Client: My target is the Methylated-DNA-[protein]-cysteine S-methyltransferase DNA binding domain-containing protein from Actinomycetes: MPEYAERVLGVAELIPSGRVMTYGDVAEWLAGEEPPSGEDPPGTGGRRTVGGPRQVGRVMALYGGAVPWWRVVRADGQFLPGSELRAMAHYREEGTPLREAARSAEGHVPRLDMRRARWDGSDPGAGG
The binder I'm starting from is a 64-residue minibinder: PEYTEEEVENAMADIYDAFVQIFGPEDRKEKVEKLDEIFDTLENEEYDIDEFYEKLKRILEALQ

Backbone model:
Amino acid sequence: MPEYAERVLGVAELIPSGRVMTYGDVAEWLAGEEPPSGEDPPGTGGRRTVGGPRQVGRVMALYGGAVPWWRVVRADGQFLPGSELRAMAHYREEGTPLREAARSAEGHVPRLDMRRARWDGSDPGAGG
Amino acid sequence: PEYTEEEVENAMADIYDAFVQIFGPEDRKEKVEKLDEIFDTLENEEYDIDEFYEKLKRILEALQ
């Protein structure tokens, strides 16, 4: 497994039960773990191209089954149709804040209450 | 442009997730690599970030 993938999965394992991070939040976390890009080798021009939300999502799709994958989520807190039942069980067990969608049908699937669920580790709002 | 690079990146992340949910675990590597090719092609050919985002959005909707 690529070293970058291990780092992404490691961040996912740090997310507390009942909290989530977006793909962008994970990417920003990893950029913060690369202090040499701004601290040690200032003449190298930085290494902030390690990955962004796309690369985080790619790793989660490839390898996420072994970690708390439901804690790495979309920026809008919506569930993808194929994952909603599996993820929902985890959120209910962990007490992850949800927004109660309407109980009437019409595809009113519950959403994450990102304001309450998003983990504020280092930069929860900046991950946008 | 109405959309940001971050929104485009998020859409691609969503597509990876949706795609593997449909096809299950055993084919994930091959399917992810196919998406890599599609995304790289679109990024290299589309100079309009809004058109790129709209194409990604349609792909995601087709997977749902």
How does it sit on the target?

Consultant: No binding has been measured for anything we discuss; the structures and the outcomes are all computed. In the model, the binder's helices 1 and 2 do most of the work. On helix 1, Glu9, Asn10, Met12 and Tyr16 meet the target's Pro53 and Arg54, Ala13 meets its Tyr23, Asp14 pairs with its Arg74, and Asp17 and Ala18 touch its Leu80. On helix 2, Asp36, Asp40 and Glu43 form salt bridges with the target's arginines, mainly Arg54, while Val32 lies against Arg58 and Leu62. Gln64, in the binder's tail, rests on the target's Pro81.

Client: Take Ala13Leu on helix 1 with Glu43Leu on helix 2. Any binding penalty from the pair?

Consultant: Yes, a large predicted penalty, so the start remains the best design so far. Leu13 still meets the target's Tyr23 and adds Gly57, but Leu43 loses the salt bridge with Arg54. The whole pose shifts, and Glu9 and Asp14 lose contacts too. Probably an uncharged leucine is a poor partner for an arginine, though the mutant doesn't separate the two substitutions.

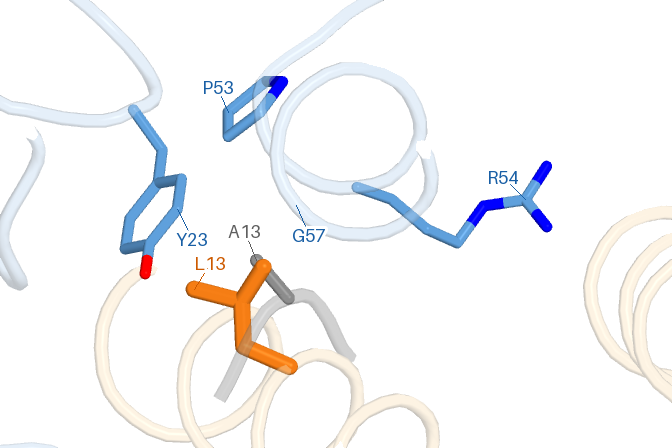
Close-up of Ala13Leu near the target's Tyr23, Pro53, Arg54 and Gly57, with the old side chain gray, the new one orange and the target's residues blue. Here and below, any dashes link polar atoms that lie close in one sampled model; the text follows the consensus of the predictions, so the two can differ.

Client: Briefly: Glu9Ser and Ile22Leu, both on helix 1, and binding?

Consultant: The pair is predicted to improve it, and both substitutions carry forward. Glu9 packs on the target's Pro53 and Arg54 and bonds to Arg54's backbone. Ser9 keeps Pro53 and that hydrogen bond with a smaller, uncharged side chain. Residue 22 has no steady target contact before or after. The contacts don't show where the gain comes from.

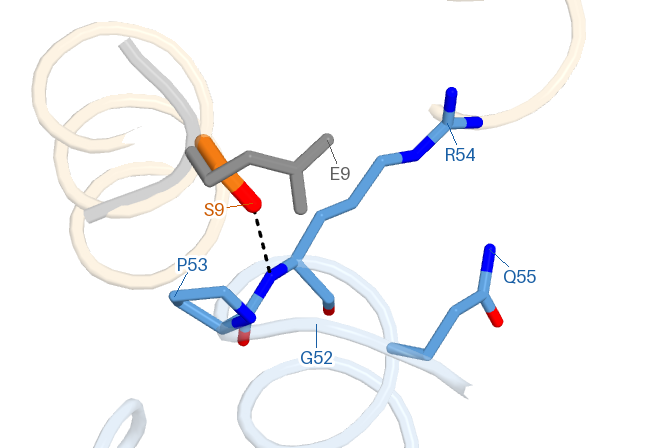
Close-up of Glu9Ser with the target's Gly52, Pro53, Arg54 and Gln55.

Client: Is this binder a worse binder after Asp17Ala on helix 1 and Val32Ala on helix 2 than the best design so far is?

Consultant: Yes, it is predicted to bind much worse, and neither substitution is kept. Asp17 packs on the target's Leu80, and Ala17 makes only faint contact there. Ala32 still reaches Arg58 and Leu62, but it is smaller than valine and probably fills that spot less well. Gln64 also loses Pro81. The two changes can't be told apart here.

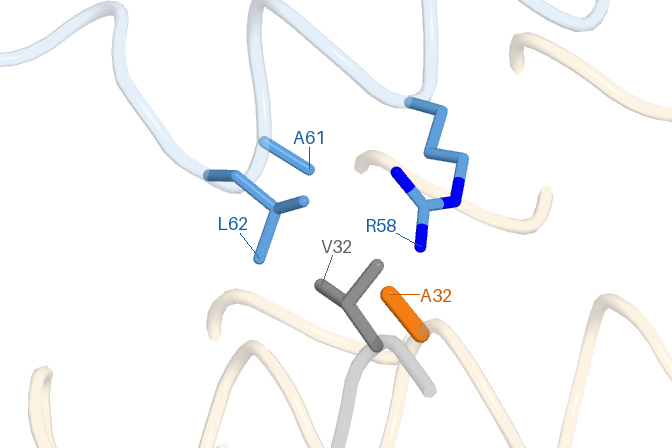
Close-up of Val32Ala with the target's Arg58, Ala61 and Leu62.

Client: Could you check for me whether Glu43Asp on helix 2 with Leu60Phe on helix 3 gives the target a stronger partner than the best design so far?

Consultant: No, a much weaker one by prediction; the best design so far stands. Glu43 has a salt bridge with the target's Arg54, whereas Asp43 has no steady contact, perhaps because its side chain is shorter. Phe60 packs on Arg74, which Leu60 only grazes, but Gln64 loses Pro81. The added aromatic contact doesn't rescue the mutant.

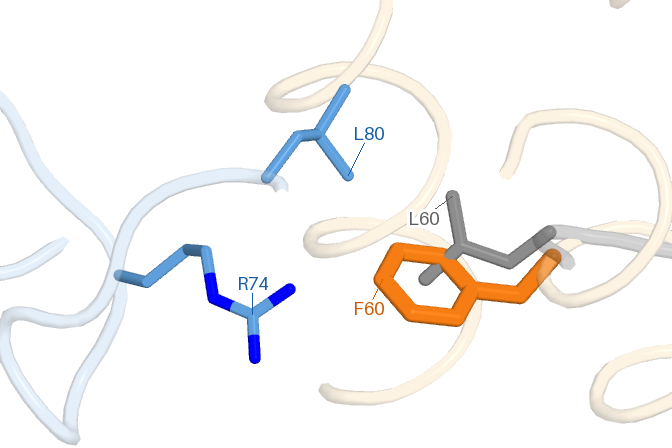
Close-up of Leu60Phe with the target's Arg74 and Leu80.

Client: Next, Glu6Phe and Gln21His on helix 1, plus Arg28Thr on helix 2. Any binding penalty?

Consultant: Yes, a large one is predicted, and none of the three is adopted. Glu6 sits near the target's Glu28, a like charge. Phe6 removes that clash and packs on Gly24 and Pro53, and His21 packs on Ser83. Residue 28 makes only slight contact either way. Meanwhile Asp17 swaps Leu80 for Tyr23, Val32 loses Arg58 and Gln64 loses Pro81. Those losses may outweigh the gains.

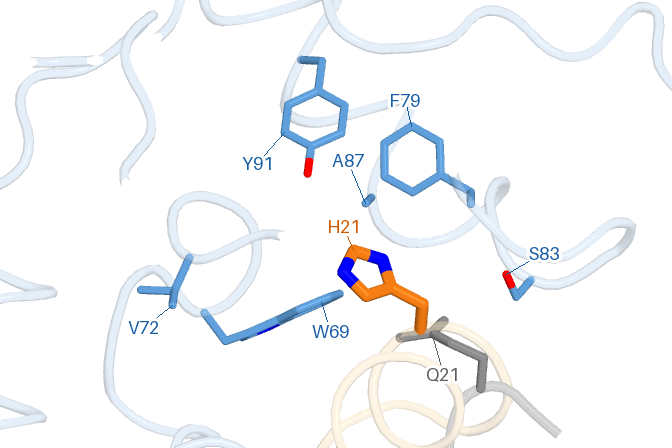
Close-up of Gln21His, the old binder laid onto the new pose, with the target's Trp69, Val72, Phe79, Ser83, Ala87 and Tyr91.

Client: Briefly: Arg28Phe on helix 2 with Gln64Trp in the tail, and binding?

Consultant: The pair is predicted to impair it badly, so the best design so far is unchanged. Phe28 packs on the target's Ala61 and Leu62, which Arg28 only brushes. Trp64 stays on Pro81, as glutamine does, and Gln21 gains Ser83. On paper the interface grows, so the contacts don't explain the result.

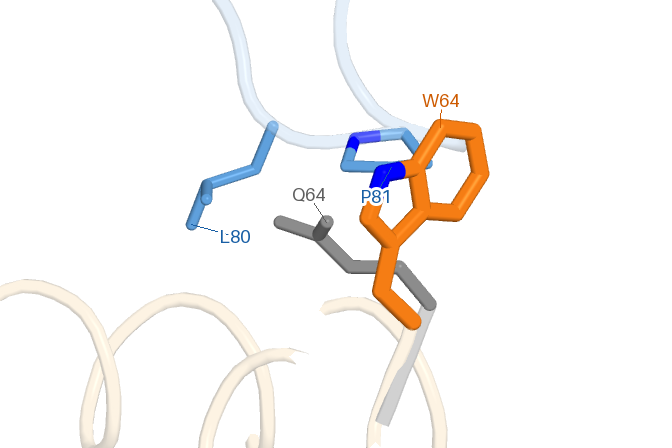
Close-up of Gln64Trp with the target's Leu80 and Pro81.

Client: Is the binder a worse binder after Ser9Thr and Val20Leu, both on helix 1, than the best design so far is?

Consultant: Yes, much worse in the predictions, so Ser9 and Val20 stay. Thr9 still packs on the target's Pro53 but loses the hydrogen bond to Arg54's backbone. Leu20 keeps Ala61 and adds Met60, while Asn10 loses Pro53. The missing hydrogen bond is a plausible cause, but Leu20 could share the blame.

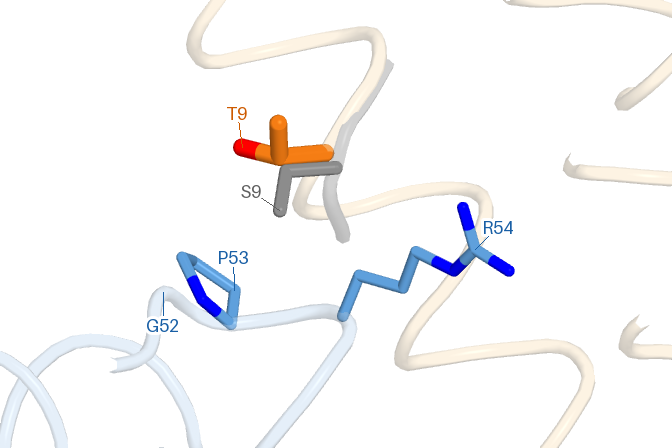
Close-up of Ser9Thr with the target's Gly52, Pro53 and Arg54.

Client: Could you check whether Ala18Arg on helix 1 with Val32Leu on helix 2 gives the target a stronger partner than the best design so far?

Consultant: No, a far weaker one is expected, and both are dropped. Ala18 lightly touches the target's Leu80; Arg18 finds no steady contact. Leu32 keeps Leu62 but loses Arg58. Elsewhere, Ser9 loses its bond to Arg54's backbone and Asp14 loses its packing on Arg74. A large, charged arginine probably suits the spot beside Leu80 poorly.

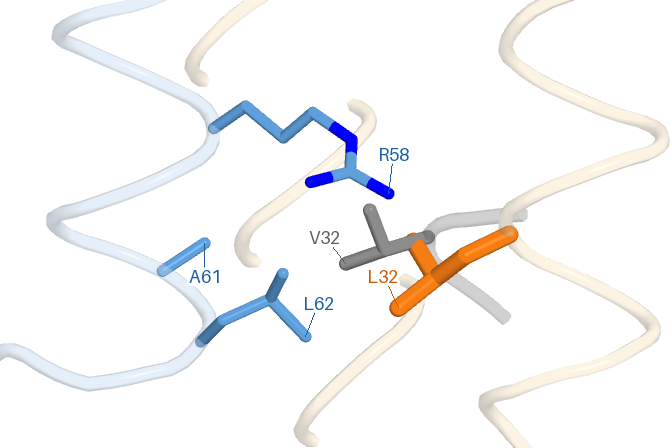
Close-up of Val32Leu with the target's Arg58, Ala61 and Leu62.

Client: Any binding penalty from Asn10Asp and Ala13Ile on helix 1 with Asp36Glu on helix 2?

Consultant: Yes, a large predicted penalty; the best design so far holds. Asn10 packs on the target's Pro53, while Asp10 moves to Arg74 and lies near Asp76, where like charges probably repel. Ile13 keeps Tyr23 and adds Pro53 and Gly57. Asp36 bridges to both Arg54 and Arg58, but Glu36 keeps only Arg54 and bonds to Gln55. The three effects aren't separated.

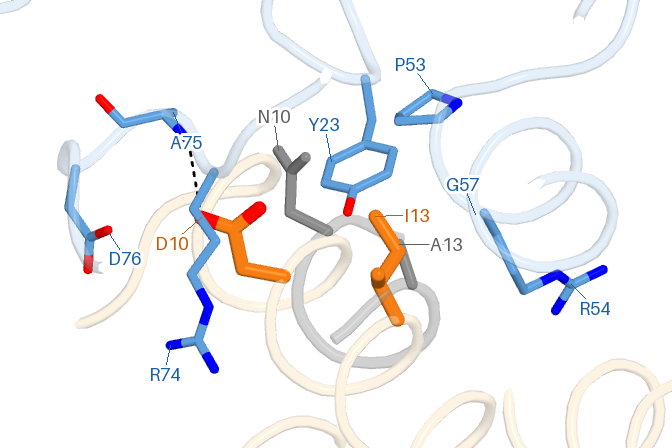
Close-up of Ala13Ile and Asn10Asp with the target's Tyr23, Pro53, Arg54, Gly57, Arg74, Ala75 and Asp76.

Client: Briefly: Ala13Gly, Asp14Glu and Asp17Ala, all on helix 1, and binding?

Consultant: Together they are predicted to improve it, and all three carry forward. Gly13 only grazes the target's Tyr23, where Ala13 packs. Glu14 keeps Asp14's salt bridge with Arg74, and adds packing on Tyr23 and a hydrogen bond to Ala75's backbone. Ala17 keeps Leu80 and adds Tyr23, and Ala18 packs on Leu80 and Pro81. The longer acid at 14 plausibly helps, but no mutant isolates it.

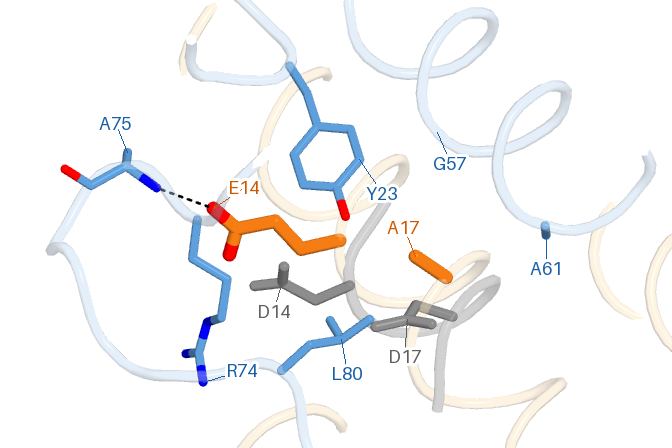
Close-up of Asp14Glu and Asp17Ala with the target's Tyr23, Gly57, Ala61, Arg74, Ala75 and Leu80.

Client: Is this binder a worse binder after Glu14Asp and Ala17Phe on helix 1 and Asp27Glu on helix 2 than the best design so far is?

Consultant: Yes, it is predicted to bind much worse, and Glu14 and Ala17 remain. Asp14 holds the salt bridge with the target's Arg74 but loses Ala75's backbone. Phe17 reaches Met60, Ala61, Trp69 and Leu80, a wider spread than alanine has, yet Ala18 loses Leu80. Residue 27 touches nothing steadily. Phenylalanine may simply be too bulky here.

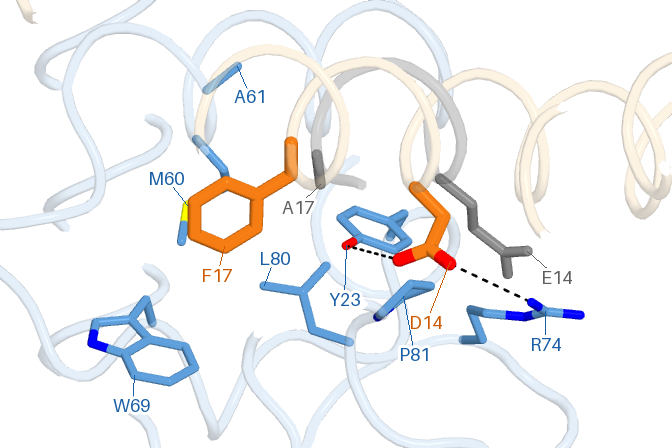
Close-up of Ala17Phe and Glu14Asp with the target's Tyr23, Met60, Ala61, Trp69, Arg74, Leu80 and Pro81.

Client: Could you check whether Glu6Val, Asn10Val and Glu14Gln, all on helix 1, give the target a stronger partner than the best design so far?

Consultant: No, a much weaker one is predicted, and nothing changes in the best design so far. Asn10 now bonds to the backbone of the target's Gly24; Val10 can't, and packs on Pro53 instead. Gln14 still touches Tyr23 and Arg74 but loses the salt bridge and the bond to Ala75's backbone. Residue 6 makes slight contact either way. Lost polar contacts are the likely reason.

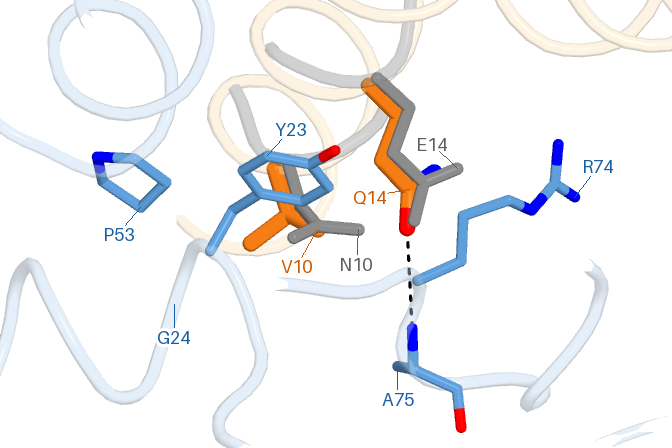
Close-up of Glu14Gln and Asn10Val with the target's Tyr23, Gly24, Pro53, Arg74 and Ala75.

Client: Any binding penalty from Met12Gly on helix 1 with Asp36Ser on helix 2?

Consultant: Yes, a large one is predicted, so Met12 and Asp36 stay. Before the change, Met12 packs on the target's Arg54 and Asp36 forms a salt bridge with Arg58. The model can't place this mutant reliably, so there are no new contacts to compare. Glycine has no side chain to pack and serine has no charge to pair, which probably matters.

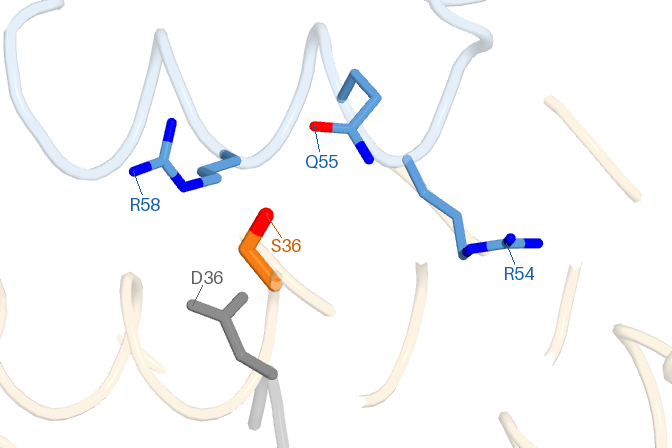
Close-up of Asp36Ser with the target's Arg54, Gln55 and Arg58.

Client: Briefly: Glu14Gln on helix 1 with Gln64Glu in the tail, and binding?

Consultant: The pair is predicted to impair it, plainly though not drastically, and neither is kept. Gln14 trades the salt bridge with the target's Arg74 for a hydrogen bond and loses Ala75's backbone. Glu64 stays on Pro81 and forms its own salt bridge with Arg74. Moving the charge to the tail doesn't appear to make up for losing it at 14.

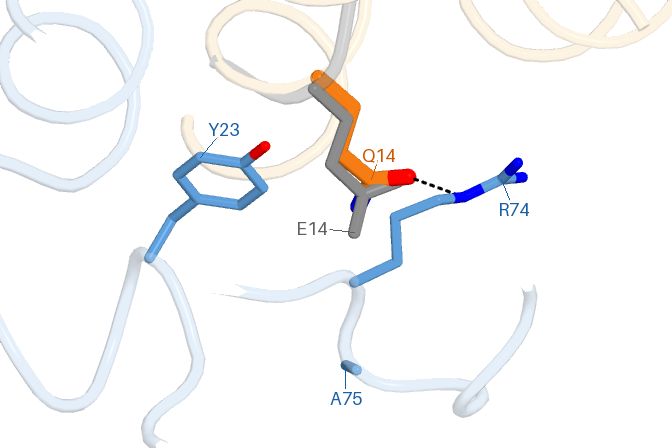
Close-up of Glu14Gln with the target's Tyr23, Arg74 and Ala75.

Client: Is the binder a worse binder after Glu14Tyr and Val20Leu, both on helix 1, than the best design so far is?

Consultant: Yes, much worse by prediction, and both are set aside. Tyr14 packs on the target's Arg74, Leu80 and Pro81 and bonds to Phe79's backbone, but it has no charge to pair with Arg74. Leu20 leaves Ala61 for Gly64, Gly65 and Trp69. Ser9 loses a backbone bond with Arg54. The lost charge pair is one likely factor.

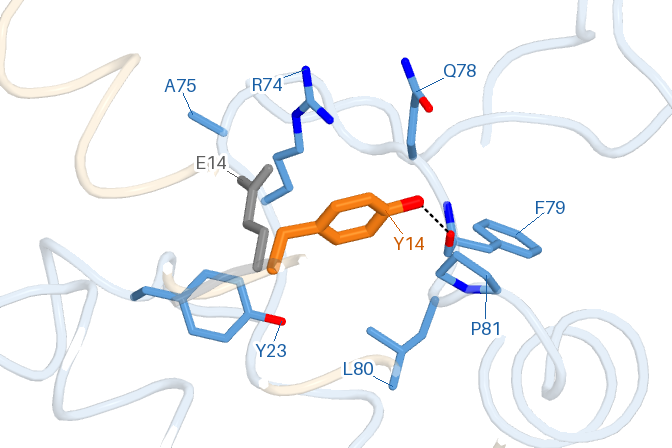
Close-up of Glu14Tyr with the target's Tyr23, Arg74, Ala75, Gln78, Phe79, Leu80 and Pro81.

Client: Could you check whether Val32Asp on helix 2 with Gln64Trp in the tail gives the target a stronger partner than the best design so far?

Consultant: No, a far weaker one is expected; Val32 and Gln64 stay. Val32 packs on the target's Arg58 and Leu62, and Gln64 on Pro81. The mutant has no reliable modelled pose, so its contacts can't explain the drop. A charged aspartate is probably a poor neighbor for Leu62.

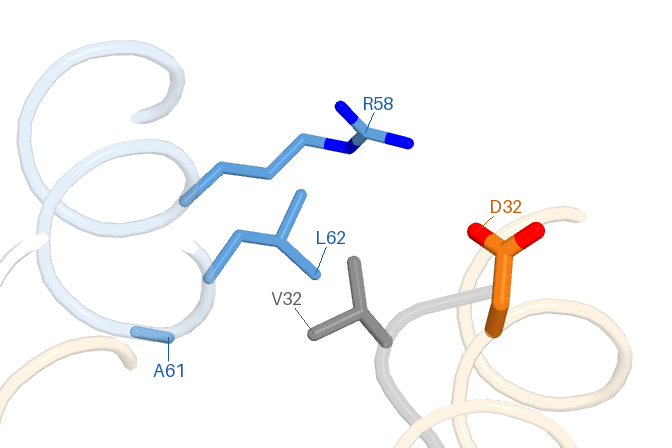
Close-up of Val32Asp, laid onto the earlier design's pose, with the target's Arg58, Ala61 and Leu62.

Client: Any binding penalty from Lys34Glu on helix 2 with Leu60Met on helix 3?

Consultant: None; the prediction is a bonus, and both substitutions carry forward. Residue 34 has no steady target contact as lysine or glutamate. Leu60 only grazes the target's Arg74, while Met60 packs on both Arg74 and Pro81. That extra packing is the likelier source of the gain, though the two aren't tested apart.

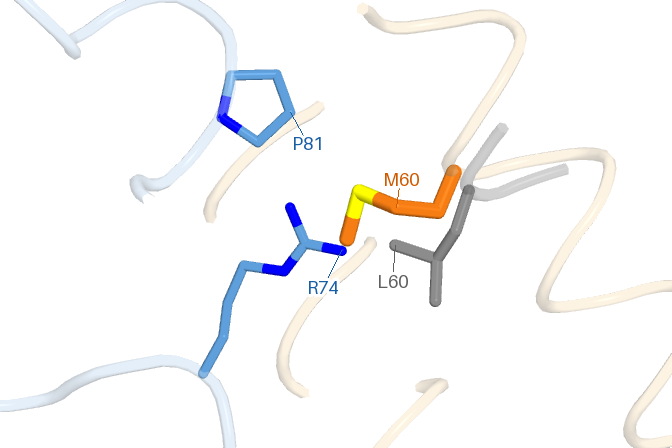
Close-up of Leu60Met with the target's Arg74 and Pro81.

Client: Briefly: Glu14Gln on helix 1 with Glu43Asp on helix 2, and binding?

Consultant: The pair is predicted to impair it, by a plain margin, so the best design so far stays as it is. Gln14 again loses the salt bridge with the target's Arg74 and the bond to Ala75's backbone. Glu43 bridges to Arg48 and Arg54; Asp43 bridges to Arg47 and Arg48 instead. Glu5 and Val8 gain Arg47, but that doesn't offset the losses, perhaps because Arg54 is left with one acid fewer.

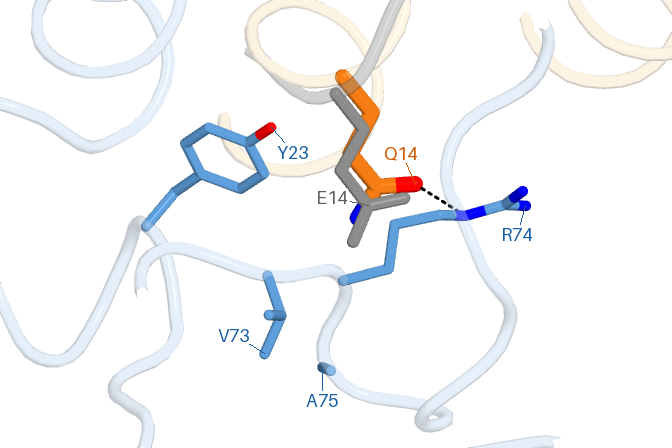
Close-up of Glu14Gln with the target's Tyr23, Val73, Arg74 and Ala75.

Client: Which design is best overall, then?

Consultant: The one carrying Glu9Ser, Ala13Gly, Asp14Glu, Asp17Ala, Ile22Leu, Lys34Glu and Leu60Met. It is predicted to bind far better than the start, with a confident modelled interface: PEYTEEEVSNAMGEIYAAFVQLFGPEDRKEKVEELDEIFDTLENEEYDIDEFYEKLKRIMEALQ

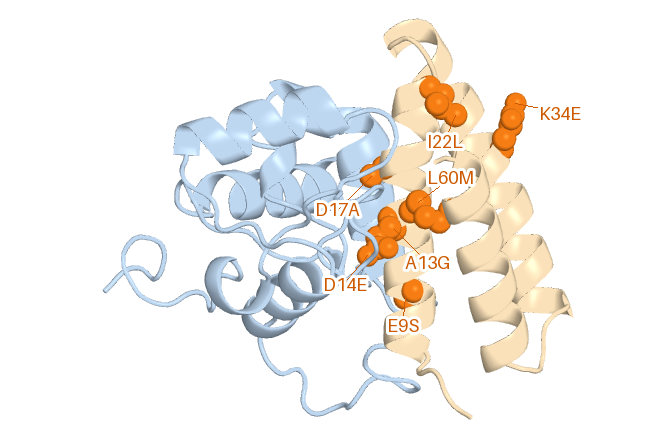
The whole final complex, target pale blue and binder pale orange, with the side chains that differ from the start as orange spheres.

Client: What does this target want from a binder?

Consultant: The predictions favor acids facing its arginines. Glutamate at 14 pairs with Arg74, and every mutant that replaces it does worse, always alongside other changes. Asp36 and Glu43 look similarly well matched to Arg58 and to Arg48 and Arg54; even swapping one acid for the other accompanies a loss. Asp40 also pairs with Arg54, but it is never varied, nor are Tyr16 and Phe39, which pack there.

Small or polar residues seem to suit the rest of helix 1: serine at 9, asparagine at 10, glycine at 13 and alanine at 17 and 18. Alanine at 17 appears in one losing mutant and one winning one, so its value may depend on its neighbors. Valine at 20 and 32 and methionine at 12 and 60 supply the nonpolar packing, and glutamine at 64 covers Pro81.

Avoid trading a charge pair for a greasy or aromatic contact, adding bulk at 13 or 17, or putting a charge at 18 or 32. More contact alone is no guide, since several mutants gain packing and are still predicted to bind worse. Most substitutions were tried in company, so treat each position's lesson as a lean, not a proof.